# Fitting a nanobody to a DUF488 protein

A tryptophan in a loop is the bulkiest residue of the site explored here, a mixed surface of hydrophobic and acidic side chains on a DUF488 domain-containing protein from Chloroflexales. The binder was a nanobody of 118 residues. All structures and outcomes below were predicted by a structural model, and none was verified by measurement.

Target sequence: MAGERLPRGTTMIWTIYTIGYAGWASAALRDHVLALGAALVDVRIAPTSKSPQWRKEALAALMGAAYRHLPTLGNRNAFTGGPVALNDPERALPPIAALLECGPVVLLCGCADPQRCHRSVAAAFLAERLGAEVEHILAPERTNRPSEQLRLPGWE

Starting nanobody: QVQLVESGGGLVQAGGSLRLSCAASGFTLSTHSIAWFRRAPGKEREFVAAIRGPRGNAFYTDSVKGRFTISRDHAKNTVSLQMNSLRPEDTAVYYCATYGRSRGRLYWGQGTRVTVSA

Computed backbone of the complex, before any changes:
């Protein structure tokens, strides 16, 4: 068959995920993003943290080529407490579209609740402009028995 | 409820081939990716391959590119990992995994053991 065609009744829709790293172990976040087949796009205007594993350099080492930092989707008011104001979101459209051709994109910031975070504003902007759906990934529920939920069966 | 069951592991000589299978229930492959991870004795688990989307886009860790092929069968709701040109360093328990849509956790199968002898 010349060229690949999507079946009728099935539409390939780009998906933009969001993650806030609060409540995640960094290895668990990595595994989740890799299981999605996704690139991790850090949308913090300044990718710093009191926790070293969430600093830009640590995330780049953890994710390798799957990691990007796009401060153009950052919140210019991140340190002032004002309403969310995206930095320069128009300039993020070409690199995000290019990533979406290869697989889904996961937008990363620090907050646990997507409804209180600029990542939801960034995701909505991208979804409108690029025709993508948005899905927010919540942190794993904390349990008193984490070994039952996070342990690999069969070994050890 | 989400369940993943791996099969197809075994003992094989270096240079040989194995085909692993992951049978999924409780979700459809059209809405979820399935990934293969492996864990060698004394090592942390590592990503091997994933498949996603209606076109079946495949992603591989560098050490298996060109040797392993991930594929899926929507009718059987299964994902397979064809492993060719196996090396002793491919010895591990292989797990398939998928994500939980409402919470950020992976659902894991029980694992299938692959041993590659020199």
């Amino acid at each position: 068959m010349a060229g690949e065609r999507l079946p009728r009744g099935t539409t390939m829709i780009w998906t933009i995920y969001t993650i806030g790293y609060a409540g995640w172990a960094s290895a668990a976040l990595r595994d989740h993003v890799l299981a999605l087949g996704a690139a991790l796009v850090d949308v913090r205007i300044a990718p710093t943290s009191k926790s070293p594993q969430w600093r830009k350099e640590a995330l780049a080492a953890l994710m390798g080529a799957a990691y990007r930092h796009l401060p153009t989707l950052g919140n210019r008011n991140a340190f002032t407490g004002g309403p969310v104001a995206l930095n320069d979101p128009e300039r993020a459209l070409p690199p995000i579209a290019a990533l979406l051709e290869c697989g889904p994109v996961v937008l990363l910031c620090g907050c646990a609740d997507p409804q209180r975070c600029h990542r939801s504003v960034a995701a909505a902007f991208l979804a409108e402009r690029l025709g993508a759906e948005v899905e927010h990934i919540l942190a794993p529920e904390r349990t008193n028995r984490p070994s039952e939920q996070l342990r690999l069966p069969g070994w050890e | 409820q989400v369940q993943l069951v791996e099969s197809g592991g075994g003992l094989v000589q270096a240079g040989g081939s194995l085909r692993l299978s992951c049978a999924a229930s409780g979700f459809t492959l059209s809405t979820h990716s399935i990934a293969w991870f492996r864990r060698a004795p004394g090592k942390e688990r590592e990503f091997v391959a994933a498949i996603r989307g209606p076109r079946g886009n495949a992603f591989y860790t560098d050490s298996v590119k060109g040797r392993f092929t991930i594929s899926r069968d929507h009718a059987k709701n299964t994902v397979s990992l064809q492993m060719n040109s196996l090396r002793p360093e491919d010895t591990a328990v292989y797990y398939c995994a998928t994500y939980g849509r409402s919470r950020g956790r992976l659902y894991w199968g029980q694992g299938t053991r692959v041993t590659v002898s020199a």

Numbering runs sequentially along each chain, with no antibody scheme. Each variant was built from and compared with the template, the best design so far.

## 1. R52M and R101E

The R52M and R101E changes seemed to hurt predicted binding badly. In the template, CDR2 residue R52 hydrogen-bonded to target Y17, and CDR3 residue R101 formed a salt bridge with target E135. The variant could not be placed reliably. Putting a negative charge opposite E135 was a plausible cause, though methionine also gave up a hydrogen bond donor.

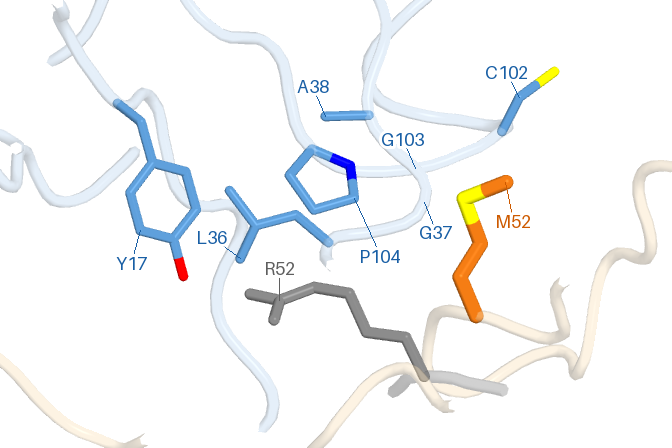
R52M near target Y17 and P104, with the old side chain gray, the new one orange and target residues blue. Only one of the repeated predictions is pictured each time, with dashes for its possible hydrogen bonds; only those that persist from model to model count as bonds in the text.

## 2. Y99F and G104A

According to the model, Y99F with G104A compromised binding. In CDR3, F99 kept the tyrosine's contact with target L36 but exchanged H32 for A35. G104 had shared a backbone hydrogen bond with target L138, whereas alanine only grazed target H32. The binder shifted, and its R101 lost the salt bridge.

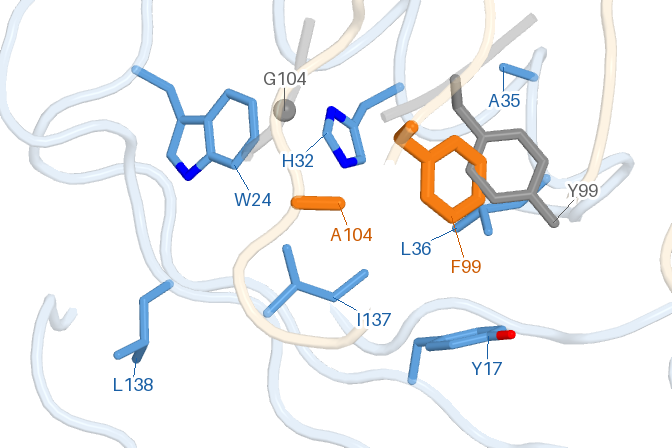
Y99F and G104A with target H32, A35, L36 and L138.

## 3. R52K, Y99F, R103Y and L106F

With R52K, Y99F, R103Y and L106F, the binder's computed hold became far looser. Its R103 had hydrogen-bonded to the backbone of target A139, and L106 had rested against target D31 and H32. No dependable pose emerged, so the damage could not be traced to any one mutation.

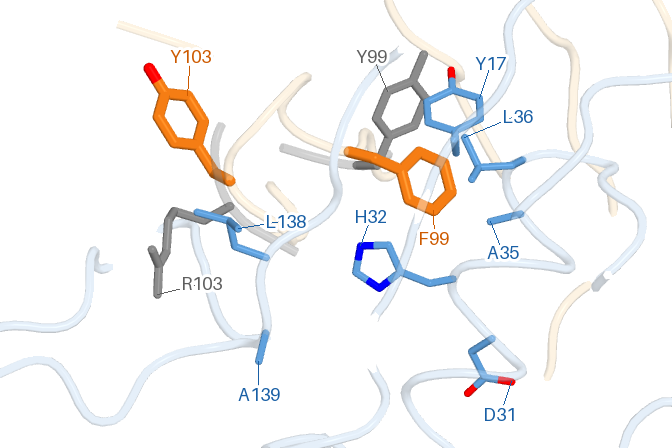
R103Y and Y99F with target H32, L36, L138 and A139.

## 4. R52N and P54R

The expectation from the model was that R52N with P54R strengthened binding. The shorter N52 traded the bond to target Y17 for one to the L36 backbone, while still touching P104. Nearby in CDR2, P54 had made only glancing contact, but R54 formed a salt bridge with target E133. Either could have helped in the shifted pose, and this variant became the template.

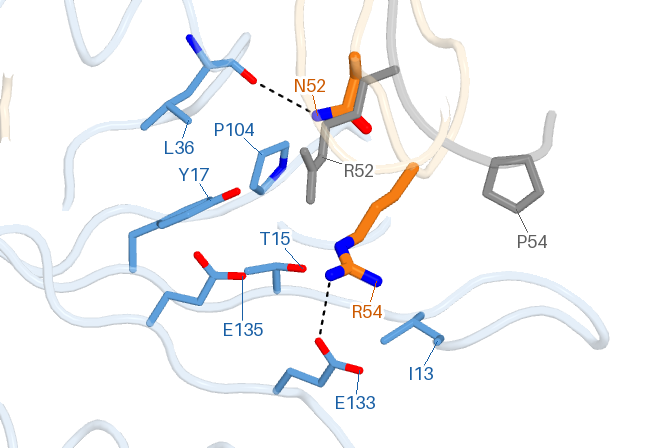
R52N and P54R with target Y17, L36, P104 and E133.

## 5. I34V and S102R

The I34V and S102R changes seemed to help predicted binding. In CDR1, V34 just brushed target A35, where isoleucine had made no lasting contact. In CDR3, R102 lost serine's backbone hydrogen bond to target L138 and found no partner. The benefit may have been indirect: the pose moved, bringing binder N52 and N57 against target C102 and binder F37 against target A35. Both mutations were carried forward.

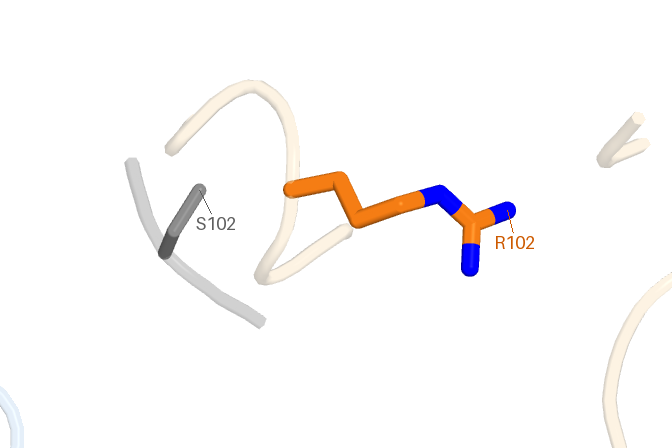
S102R, with the old binder laid onto the new pose and no target residue close enough to draw.

## 6. S33T and G53P

In the model, S33T with G53P appeared to compromise binding severely. CDR1 residue S33 had hydrogen-bonded to the backbone of target L36; threonine touched that residue without the bond. In CDR2, G53 had skimmed target L6, and proline made no stable contact. Proline restricts backbone angles that glycine allows, which may explain why the pose changed.

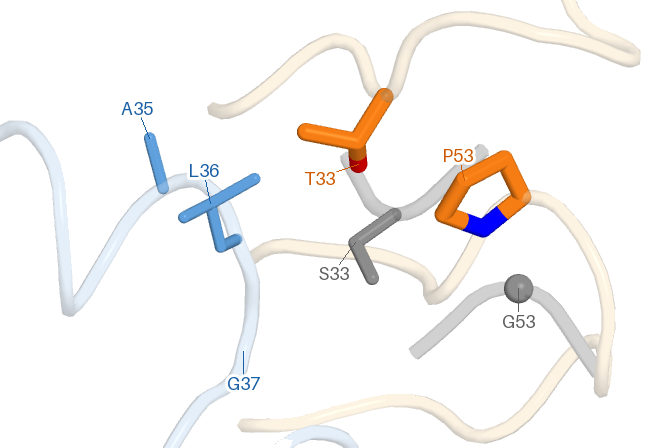
S33T and G53P with target A35, L36 and G37.

## 7. T31G and G53P

With T31G and G53P, the predicted grip was much looser. Neither position held the target steadily before or after, yet the binder moved, separating its N57 from target C102 and its F59 from target G37. A second large loss involving G53P suggested that CDR2 tolerated proline poorly here.

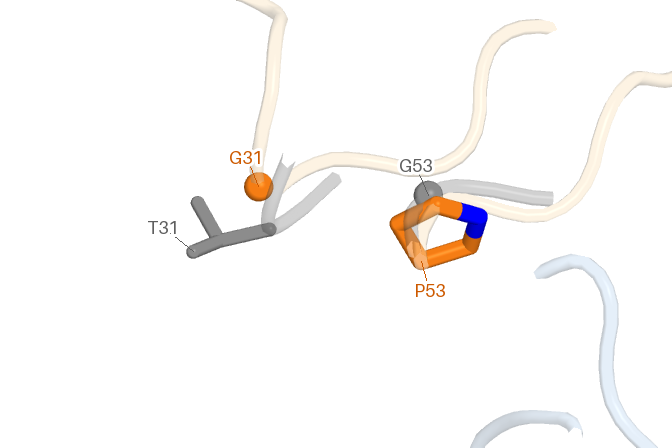
G53P and T31G, with the old binder laid onto the new pose and no target residue within drawing range.

## 8. S33F and Y99K

The prediction was that S33F with Y99K greatly weakened binding. F33 still touched target L36 but lost serine's hydrogen bond. Y99 had lain against target Y17, H32, L36 and I137 while hydrogen-bonding to E135. Lysine made a salt bridge with E135 but let go of Y17 and I137. The new charge pair apparently could not offset the combined losses.

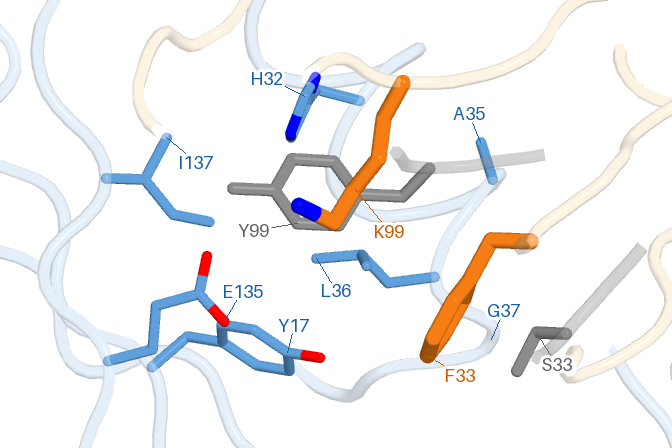
Y99K and S33F with target Y17, H32, L36, E135 and I137.

## 9. A35M and I51V

The A35M and I51V changes seemed to hurt modelled binding sharply. The binder's A35 had sat against the target's own A35, while binder I51 had scarcely reached target E4. The variant found no convincing pose. A contact between two alanines leaves little room, so crowding by methionine was a reasonable inference.

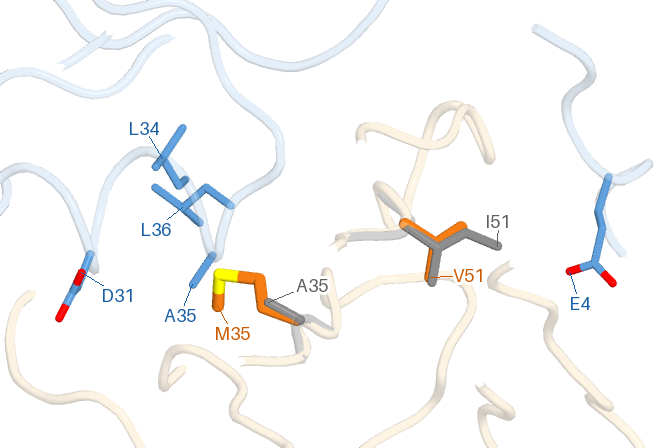
A35M and I51V, with the variant laid onto the earlier design's pose beside target E4, D31 and A35.

## 10. N57K and L106H

By the calculation, N57K with L106H heavily compromised binding. N57 had hydrogen-bonded to the backbone of target C102, and L106 had covered target D31, H32 and A35. No trustworthy pose remained to inspect. Lysine may have been too long for that bond, or histidine a poor match for leucine's place on the helix.

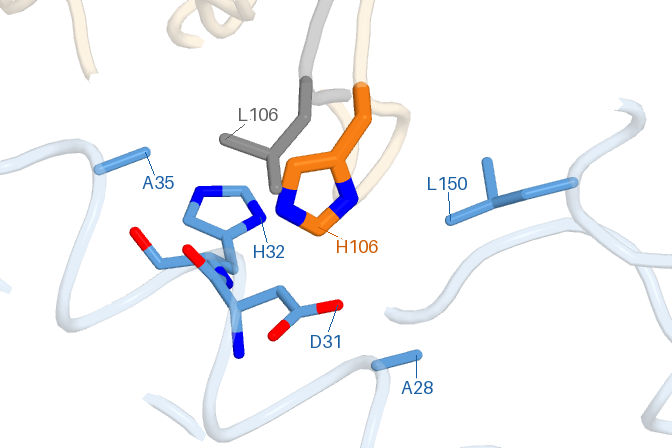
L106H with target D31, H32 and A35.

## 11. H32V, R54F, G56D and G100S

With H32V, R54F, G56D and G100S, the computed hold became tighter. In the template, R54 no longer paired with target E133 and only skirted L6, M12 and I13. Phenylalanine settled against target M12, I13, W14 and E101, a largely hydrophobic patch suited to an aromatic ring. The other new residues made no persistent contact, so F54 was the likeliest contributor, although it was not tested alone. All four mutations entered the template.

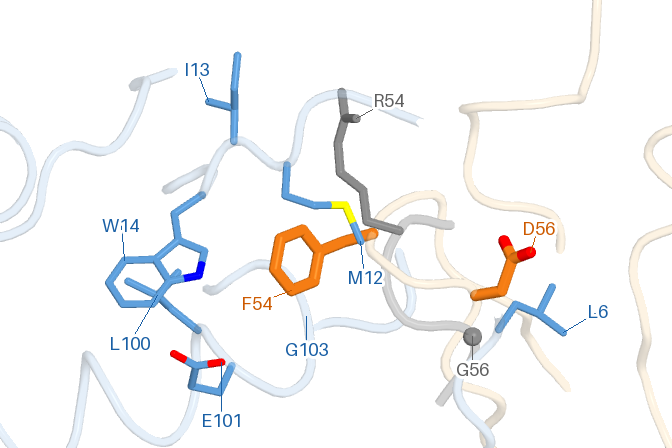
R54F and G56D with target M12, I13, W14 and E101.

## 12. A58Y and Y99I

A58Y with Y99I was expected, from the model, to weaken binding. In CDR2, Y58 gained packing and hydrogen bonds with target E4, where alanine had offered nothing steady. I99 retained target H32 and L36 but lost Y17, I137 and the bond to E135. Those losses probably outweighed the new contacts near the target's N-terminus.

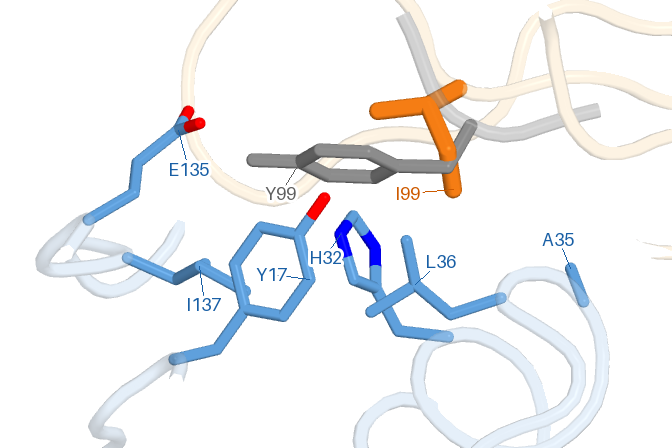
Y99I with target Y17, H32, L36, E135 and I137.

## 13. N52Y and R103H

The N52Y and R103H changes seemed to do great harm to predicted binding. N52 had hydrogen-bonded to the backbone of target C102 and touched P104; tyrosine met target G37 instead. Position 103 had no regular partner in either form. The larger ring may have displaced CDR2, since binder F54 also parted from target W14 and E101.

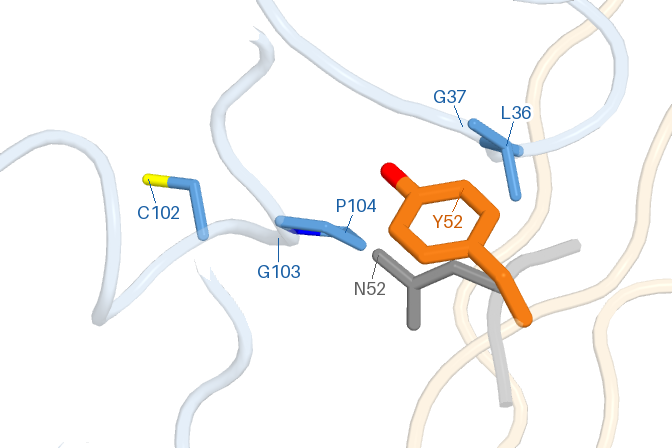
N52Y with target G37, C102 and P104.

## 14. S33T, F54R, R102S and R103S

As modelled, S33T, F54R, R102S and R103S together compromised binding. This time T33 kept the hydrogen bond to target L36, and positions 102 and 103 stayed without firm contacts. R54 reached target M12 and W14 but lacked phenylalanine's contacts with I13 and E101. Poorer coverage of that patch was a likely cause, alongside a shift that drew binder L106 away from target D31.

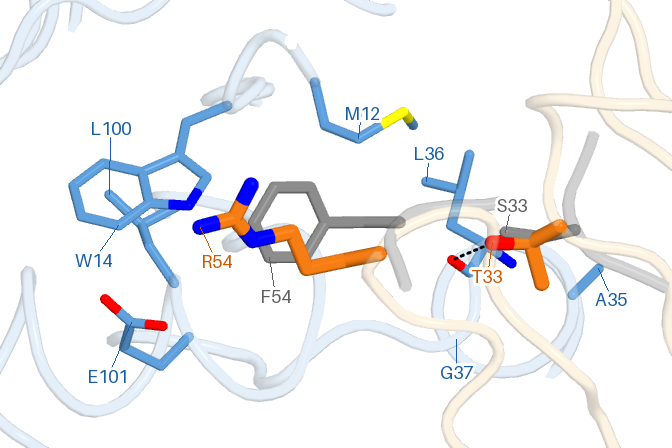
F54R and S33T with target M12, W14, L36 and E101.

## 15. N52M, G53P, F54R and R103S

With N52M, G53P, F54R and R103S, the predicted hold was far looser. The mutations removed the asparagine that bonded to target C102, the flexible glycine beside it and the ring that covered target W14. No credible pose resulted, so a disrupted CDR2 remained an inference.

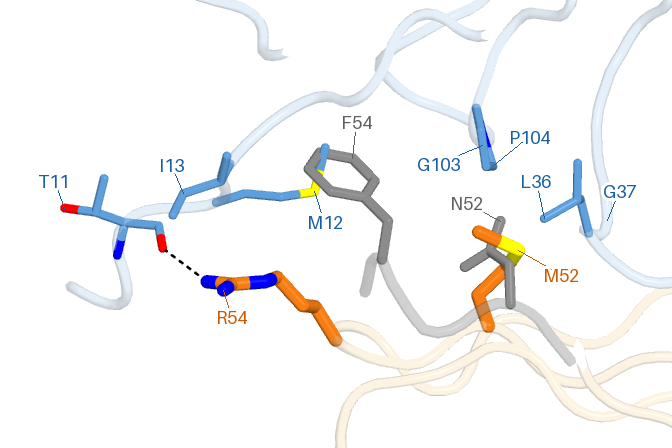
F54R and N52M with target M12, I13 and P104.

## 16. R55L and F59Y

The model's estimate was that R55L with F59Y weakened binding. In CDR2, L55 kept arginine's contact with target M12 and added C102, but lost the salt bridge to E101. Y59 stayed on target G37 and gained a hydrogen bond to the C102 backbone. Binder F54 also lost touch with target E101, suggesting that the gains did not repay the loss of that glutamate.

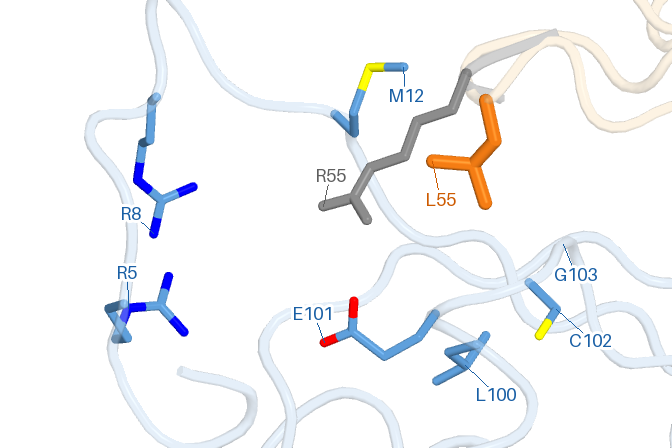
R55L with target M12, E101 and C102.

## The final design and what the target favored

The best design was variant 11, predicted to bind far better than the start and with a confidently modelled interface. It carried H32V, I34V, R52N, P54F, G56D, G100S and S102R.

Final sequence: QVQLVESGGGLVQAGGSLRLSCAASGFTLSTVSVAWFRRAPGKEREFVAAINGFRDNAFYTDSVKGRFTISRDHAKNTVSLQMNSLRPEDTAVYYCATYSRRRGRLYWGQGTRVTVSA

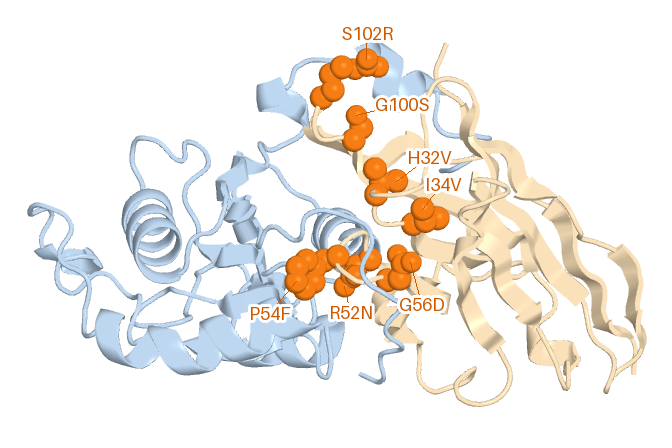
The whole final complex, with the target pale blue, the binder pale orange and side chains that differ from the start as orange spheres.

Because mutations always came in groups, preferences at single positions are inferences. Against the target helix spanning D31 to L36, the predictions favored small binder residues at 33 and 35, leucine at 106, and tyrosine at 99, which combined broad packing with a hydrogen bond to target E135. Framework residues F37 and F47 covered the same helix.

In CDR2, they favored asparagines at 52 and 57 for the backbone of target C102, glycine at 53, and phenylalanine at 54 for the patch around target W14. Binder arginines met the target's acids: R45 paired with D31, R55 with E101, and R101 with E133 and E135.

The predictions disfavored variants with proline at 53, bulky replacements at 33, 35 or 52, substitutes for Y99, or loss of the positive charge at 55 or 101.